# Binding the helical face of a Pseudomonas acyl carrier protein

The surface this binder covers is a mostly helical patch of acyl carrier protein from Pseudomonas, where leucine, valine and methionine side chains lie among serines and acidic residues. The binder is a helical miniprotein of 69 residues. Every structure and binding outcome here is predicted from models of the pair, not measured.

Target sequence: MMIMEDVMKRVKELVAEHLEAAVVDVKPTSDITKDFKGSSLELVELSMALQEEFNIDIPDEEIEKFKTVQNIVDYISKNKK

Starting binder: PGPGDYSPEEIARGRAEFDRLKAEIFALPSATDRQRRRIEAIDRNWDRLSPDEVVAAMRRVLARVEAAQ

Backbone model:
């Protein structure tokens, strides 16, 4: 069973891994499209890693709405089982 | 159009190369389910992606699949 804080921690780790950042620099308010200069391809790959890690589906239209790490954590928390 | 200002001709060439590489990878028995899902996600998002970056990534996938044969 994963609590919200554990979800946030794993999301930060995946963001850091895929966007080549240090985990300590990834904050809930970090904007995944602006703060890390990640390419759209890296963002697609991040979305795949999130779906696999948390065993959820993230439709493409929801991926387009993600700005902050907090947005991602909120979506995962609402949609995991 | 993908990231960066590609001409329609460059986009079309990149798309054709992507399609060719996808078909080649999917024909190989060593291509994993994860690799297939990655390629399908790229395909669904083509309009938002840089053609050159996608083609480079696909060539790396093909090389890895061929090495695993």
């Amino acid at each position: 069973m994963m609590i919200m804080e554990d979800v946030m921690k794993r999301v930060k780790e995946l963001v850091a891994e895929h966007l080549e950042a240090a985990v300590v620099d990834v904050k809930p308010t970090s904007d995944i499209t602006k703060d890390f200069k990640g390419s759209s391809l890296e963002l697609v790959e991040l979305s795949m890693a999130l779906q696999e890690e948390f065993n959820i589906d993230i439709p493409d239209e929801e991926i387009e709405k993600f700005k902050t790490v907090q947005n991602i954590v909120d979506y995962i928390s609402k949609n995991k089982k | 159009p993908g990231p960066g200002d590609y001409s329609p001709e460059e986009i079309a060439r990149g798309r054709a190369e992507f399609d060719r590489l996808k078909a080649e990878i999917f024909a190989l028995p060593s291509a994993t389910d994860r690799q297939r899902r990655r390629i399908e996600a790229i395909d669904r998002n083509w309009d938002r992606l840089s053609p050159d970056e996608v083609v480079a990534a696909m060539r790396r996938v093909l090389a890895r699949v061929e090495a695993a044969q």

At the start, the binder's second helix lies along the target's Leu41, Val44, Glu45, Met48 and Glu52. The following loop reaches the target's Ser40, Leu41 and Glu64, and the third helix meets its Ser39 and Leu41. All edits are in the binder, and each design is made from and compared with the baseline, the best design so far.

## The third helix and the loop before it

Does V61R cost us anything in binding to the target? No, it gains predicted binding and becomes the baseline. Val61, on the binder's third helix, has no lasting contact, whereas arginine forms a salt bridge with the target's Glu45. Meanwhile, the binder's Arg38 moves its own bridge from target Glu45 to Glu52. The added positive charge plausibly suits this acidic surface, though the rearrangement may also matter.

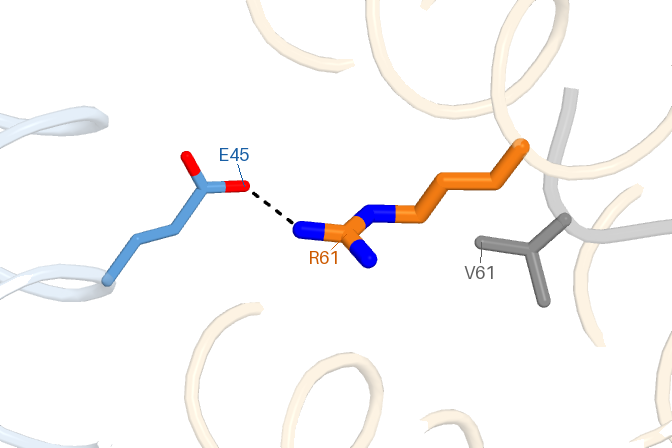
V61R beside target Glu45, with the old side chain gray, the new one orange and the target residue blue. Each close-up shows one of several predicted models, with close polar atoms joined by dashes; only those that persist from model to model count as bonds in the text.

What does R48V do to affinity for the target? It sharply reduces predicted affinity, so the baseline stays. Arg48, in the binder's loop, makes a salt bridge with target Glu64. Valine is short and uncharged and cannot replace that pairing, which may be why the variant has no reliable modelled placement.

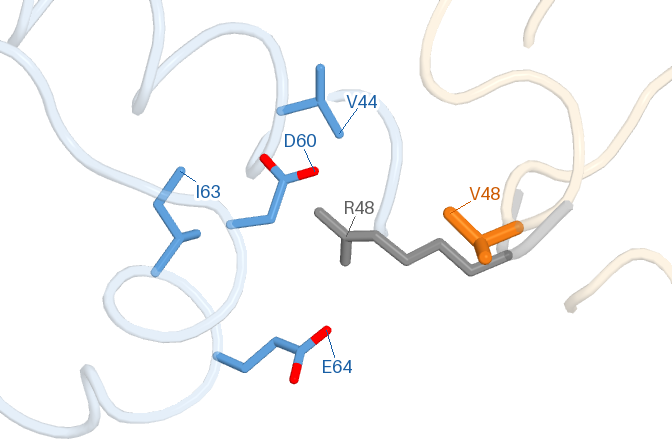
R48V with target Val44, Asp60, Ile63 and Glu64.

## The second helix and its neighbours

Would R34E with R48K help or hurt the interaction? The pair is predicted to hurt and is dropped. The binder's Lys48 preserves the bridge to target Glu64. On the second helix, Glu34 still rests against target Glu52, but two negative charges now sit where there was a salt bridge. Repulsion is the likely problem, although neither edit is tested alone.

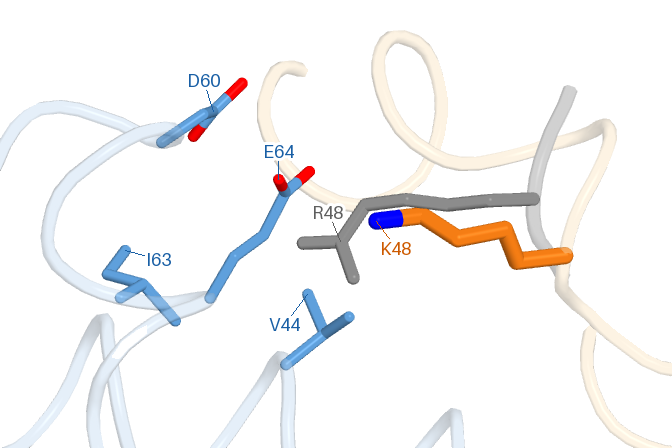
R48K with target Val44, Asp60, Ile63 and Glu64.

Is there a binding cost to R38L? No, computed binding improves, and the edit joins V61R in the baseline. The binder's Arg38 lies against target Met48 and bridges to Glu52. Leucine gives up the bridge and nestles against the target's Glu45 and Met48. A compact nonpolar group seems to suit the methionine and the carbon stem of the glutamate, even in acidic surroundings.

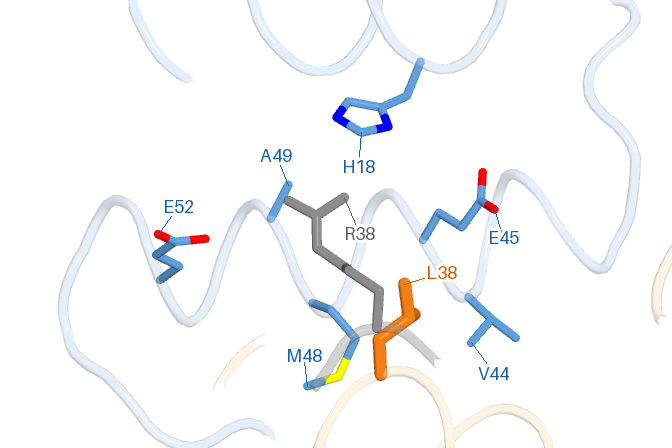
R38L among target residues including Val44, Glu45, Met48 and Glu52.

What happens to affinity with N45L and E53D together? It falls steeply in the prediction, and neither is kept. The binder's residue 45 touches target Val44 as either asparagine or leucine. Its Glu53 hydrogen-bonds to target Ser39 and leans on Leu41, while aspartate, one carbon shorter, only grazes them. Lost reach is a reasonable explanation, but N45L may share the blame.

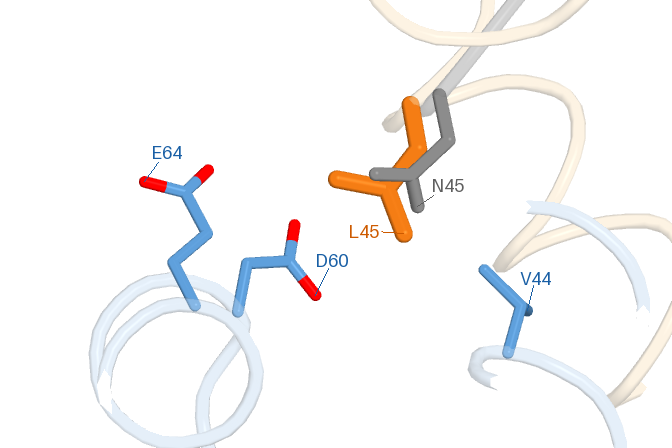
N45L with target Val44, Asp60 and Glu64.

Would R37I strengthen or weaken the interaction? It greatly weakens the modelled interaction, so arginine stays. In this baseline, the binder's Arg37 only brushes target Met48, and isoleucine has no consistent contact. That small difference does not explain the loss. Arg37 does bridge to target Glu52 in the starting design, so its charge may be useful here.

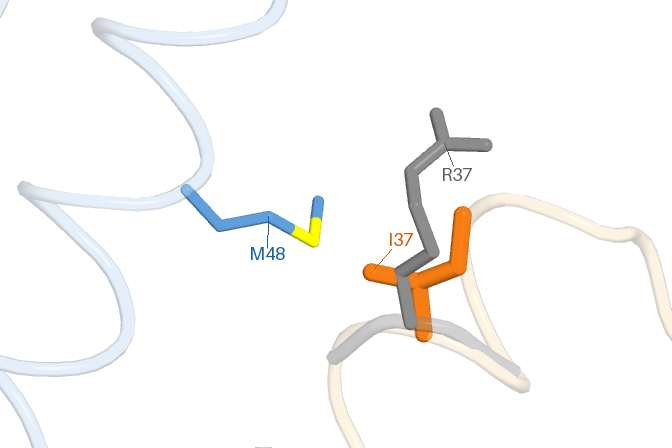
R37I beside target Met48.

## Around the target's Leu41 and Glu45

Does L49R cost any binding? Yes, a great deal of predicted binding is lost, and the edit is dropped. Leu49, in the binder's loop, sits against the target's Ser40 and Leu41. With arginine, the model finds no convincing way to dock the binder. A long, charged side chain probably fits poorly where two leucines otherwise shield each other from water.

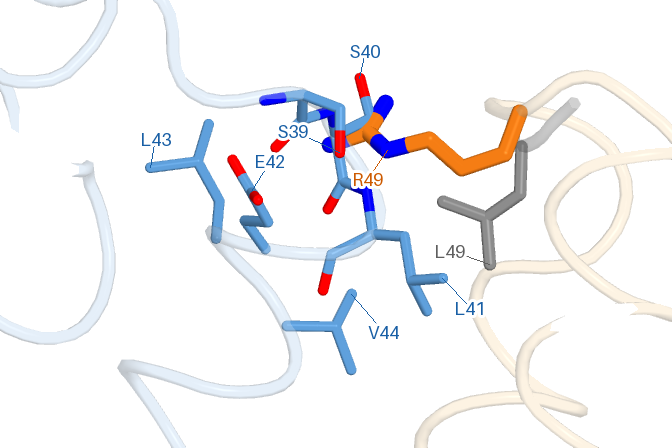
L49R laid onto the earlier design's pose, beside target Ser39 through Val44.

How does I42N affect affinity? It lowers expected affinity severely, and the baseline stands. The binder's Ile42 meets the same target Leu41 from the second helix. Asparagine is not much smaller, but its polar amide needs hydrogen-bond partners that a leucine side chain cannot supply. The variant's placement is uncertain, so lost hydrophobic packing is an inference.

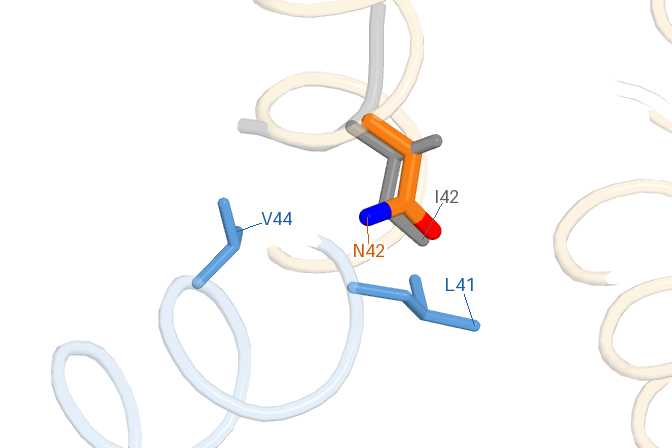
I42N with target Leu41 and Val44.

Would S7T with R61T help or hurt? Neither, really: predicted binding is about the same, and the baseline is unchanged. The binder's loop position 7 has no regular contact either way. Thr61 loses the bridge to target Glu45, the binder's Leu38 loses contact with target Met48, and its Arg48 gains packing against target Glu64. These shifts may cancel, or the bridge may matter little now that Leu38 is present.

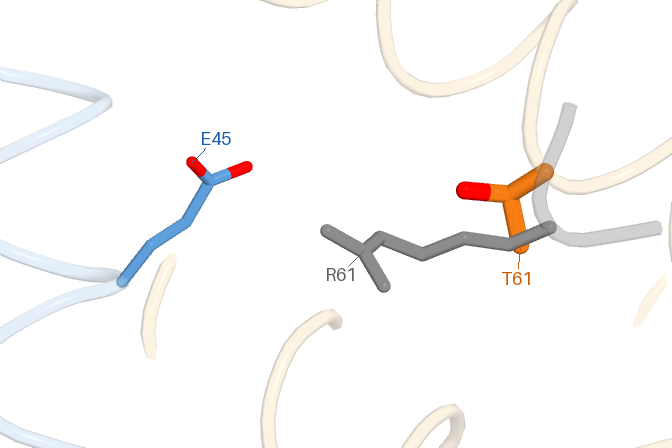
R61T beside target Glu45.

## The rim of the interface

Do we give up any binding with E53N? Yes, computed binding weakens, so the binder keeps Glu53. Asparagine only skims the target's Ser39 and Leu41, losing the hydrogen bond to the first and close contact with the second. Aspartate shows the same retreat despite keeping the charge, which suggests that length matters at this third-helix position.

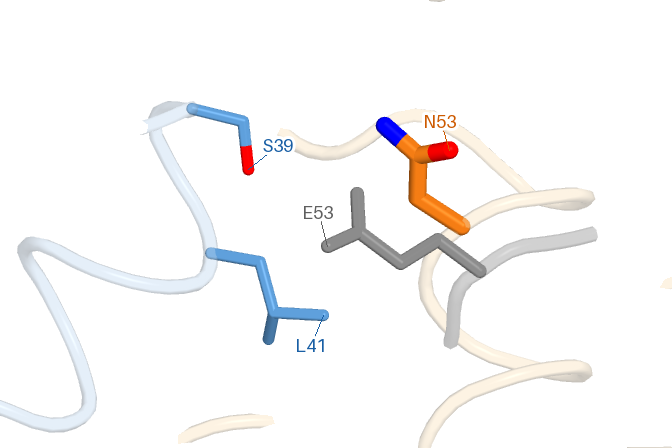
E53N with target Ser39 and Leu41.

What do R34Q and R61V together do to affinity? They raise predicted affinity, and this design becomes the baseline, with Leu38 retained. The binder's Gln34 stays against target Glu52 without a salt bridge, and the return to Val61 removes the bridge to target Glu45. More charge pairs therefore need not make a better design. Glutamine may offer enough reach with less cost for shedding water, but the gain cannot be assigned to either edit alone.

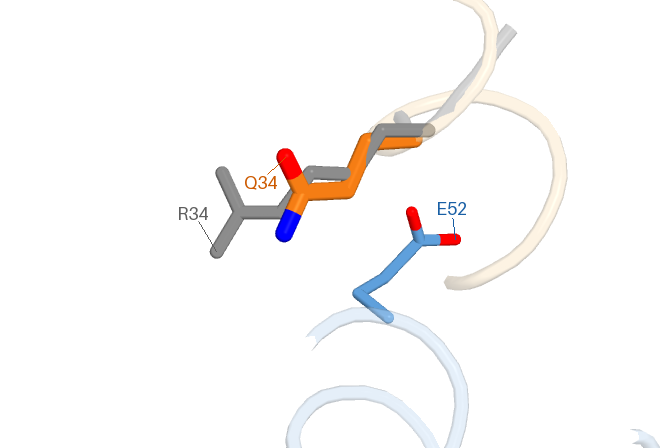
R34Q beside target Glu52.

Is S50D a help or a hindrance? Neither, as modelled binding hardly moves, and the baseline keeps Ser50. Although it is next to the binder's Leu49, this loop position makes no sustained contact as serine or aspartate. The extra negative charge is presumably far enough from the target's acids to be tolerated.

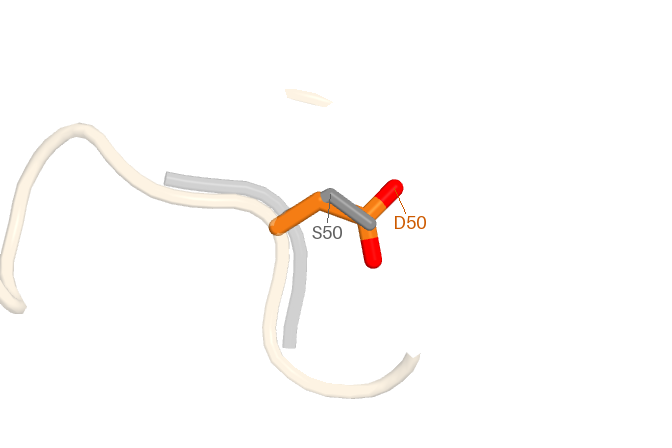
S50D, with no target residue close enough to draw.

## Along the second helix and into the loop

Does L38Y come at a price in binding? Yes, predicted binding declines, and leucine stays. The binder's Leu38 rests on target Glu45, and tyrosine keeps that contact while adding a hydrogen bond to it. The contacts alone do not account for the decline. The larger, rigid ring may be harder to accommodate, and an exposed hydrogen bond often gains little over one with water.

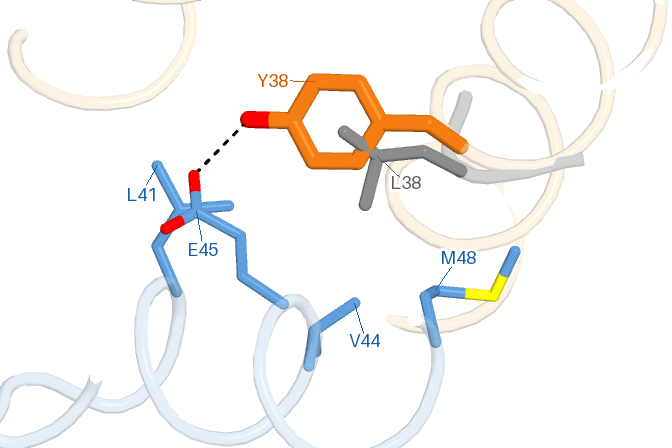
L38Y with target Leu41, Val44, Glu45 and Met48.

Where do D33P and W46F leave affinity? Lower, by the prediction, so both are set aside. Neither binder position holds a contact with the target before or after, leaving no direct explanation. Proline near the start of the second helix, or a smaller aromatic ring in the loop, might alter how the binder presents its contacting residues.

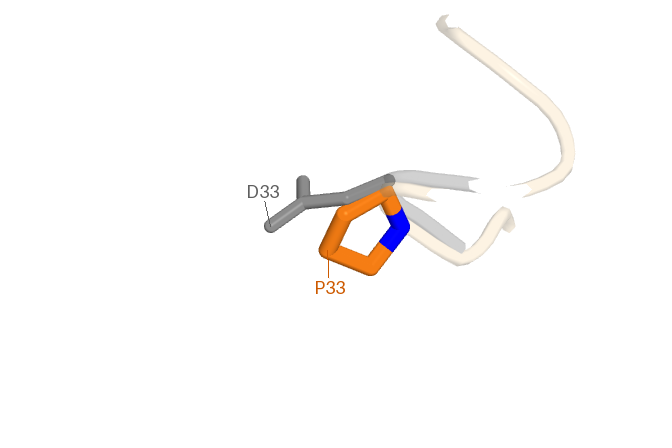
D33P, with no target residue near enough to show.

Would L49Y help or hurt the interaction? It is expected to hurt badly and is not kept. The binder's Leu49 fits against target Ser40 and Leu41, whereas the tyrosine variant has no dependable bound arrangement. Since arginine also fares very poorly, the site appears to favor a moderately sized aliphatic group over larger ones with polar ends.

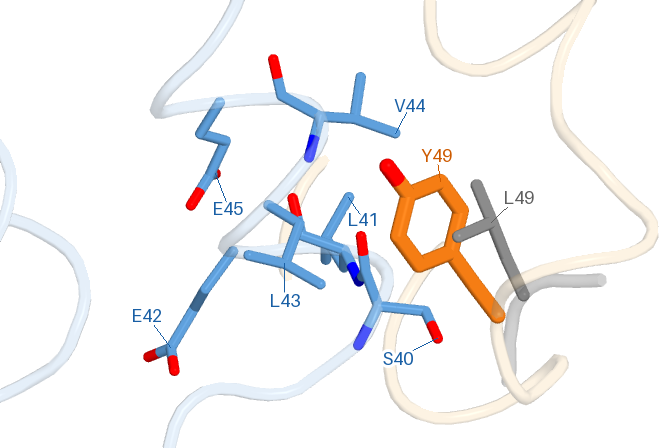
L49Y laid onto the earlier design's pose, beside target Ser40 through Glu45.

Do R37V and R48M cost us any binding? Yes, the predicted loss is large, and both arginines stay. In this baseline, the binder's Arg37 bridges to target Glu52, while its Arg48 makes only glancing contact with target Ser40 and Val44. The variant cannot be placed with confidence. Removing two positive charges near an acidic surface is a plausible cause, consistent with the separate losses from R37I and R48V.

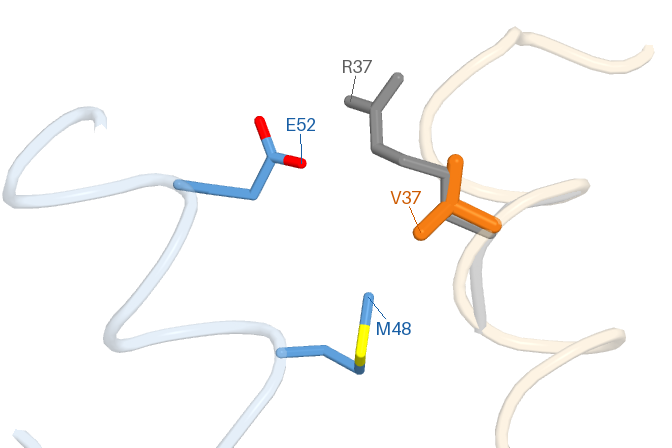
R37V laid onto the earlier design's pose, with target Met48 and Glu52.

What does pairing L38H with N45L do to affinity? It greatly reduces computed affinity, and the baseline remains. The binder's Leu38 and Asn45 lie against target Glu45 and Val44, respectively, but the variant yields no trustworthy complex. Histidine puts a polar ring where tyrosine is already unfavorable. N45L appears in two much poorer designs, though never alone, so its share is unresolved.

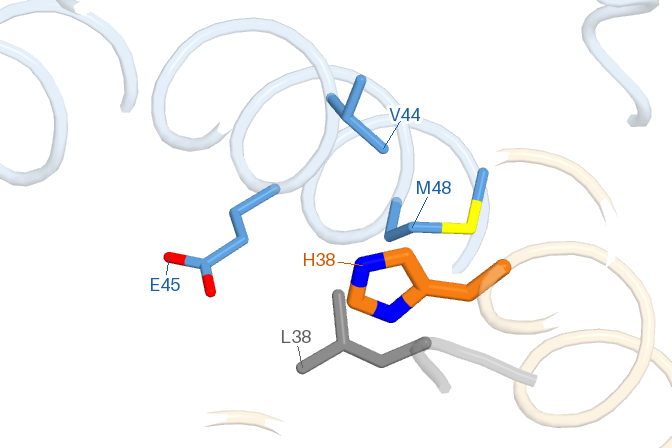
L38H with target Val44, Glu45 and Met48.

Would Q34N improve or impair the interaction? It strongly impairs the predicted interaction, so the binder keeps Gln34. Asparagine still touches target Glu52 and even adds a hydrogen bond to it, but the binder's Arg37 loses its salt bridge to that same glutamate. The shorter amide may engage the target's Glu52 in a way that displaces a more valuable partner.

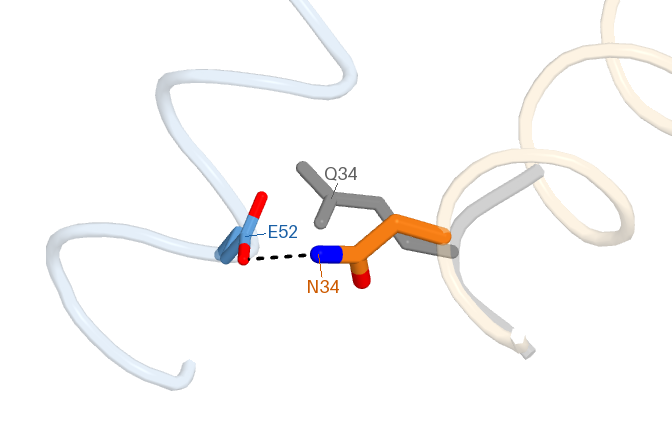
Q34N beside target Glu52.

## The whole interface

The best design is the baseline produced by R34Q with R61V. It differs from the start only by R34Q and R38L, yet its predicted binding is far better, and its interface is modelled with confidence.

Best binder: PGPGDYSPEEIARGRAEFDRLKAEIFALPSATDQQRRLIEAIDRNWDRLSPDEVVAAMRRVLARVEAAQ

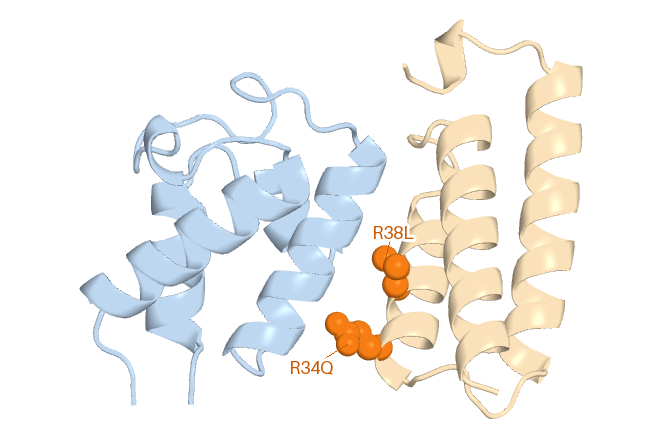
The whole final complex, with the target pale blue, the binder pale orange and the side chains that differ from the start as orange spheres.

The predictions favor a nonpolar centre of modestly sized side chains. The binder's Ile42 and Leu49 cover target Leu41, its Ala41 meets target Met48, and its Leu38 lies against target Glu45. Beside them, the binder's Asn45 rests on target Val44.

Around that centre, they favor polar side chains with enough reach. The binder's Gln34 and Arg37 share target Glu52, and its Glu53 hydrogen-bonds to target Ser39. A positive residue at binder position 48 looks worth keeping, although its contacts vary. The binder's Arg44 also bridges to target Asp60, but no edit tests its importance, while arginine at binder position 61 appears dispensable.

The predictions argue against asparagine at binder position 42, bulky or charged replacements at 49, polar rings at 38, nonpolar replacements at 37 or 48, and shorter side chains at 34 or 53. An acid facing target Glu52 is probably also best avoided. On this surface, a new hydrogen bond or salt bridge should be weighed against the packing and neighbouring contacts it may disturb.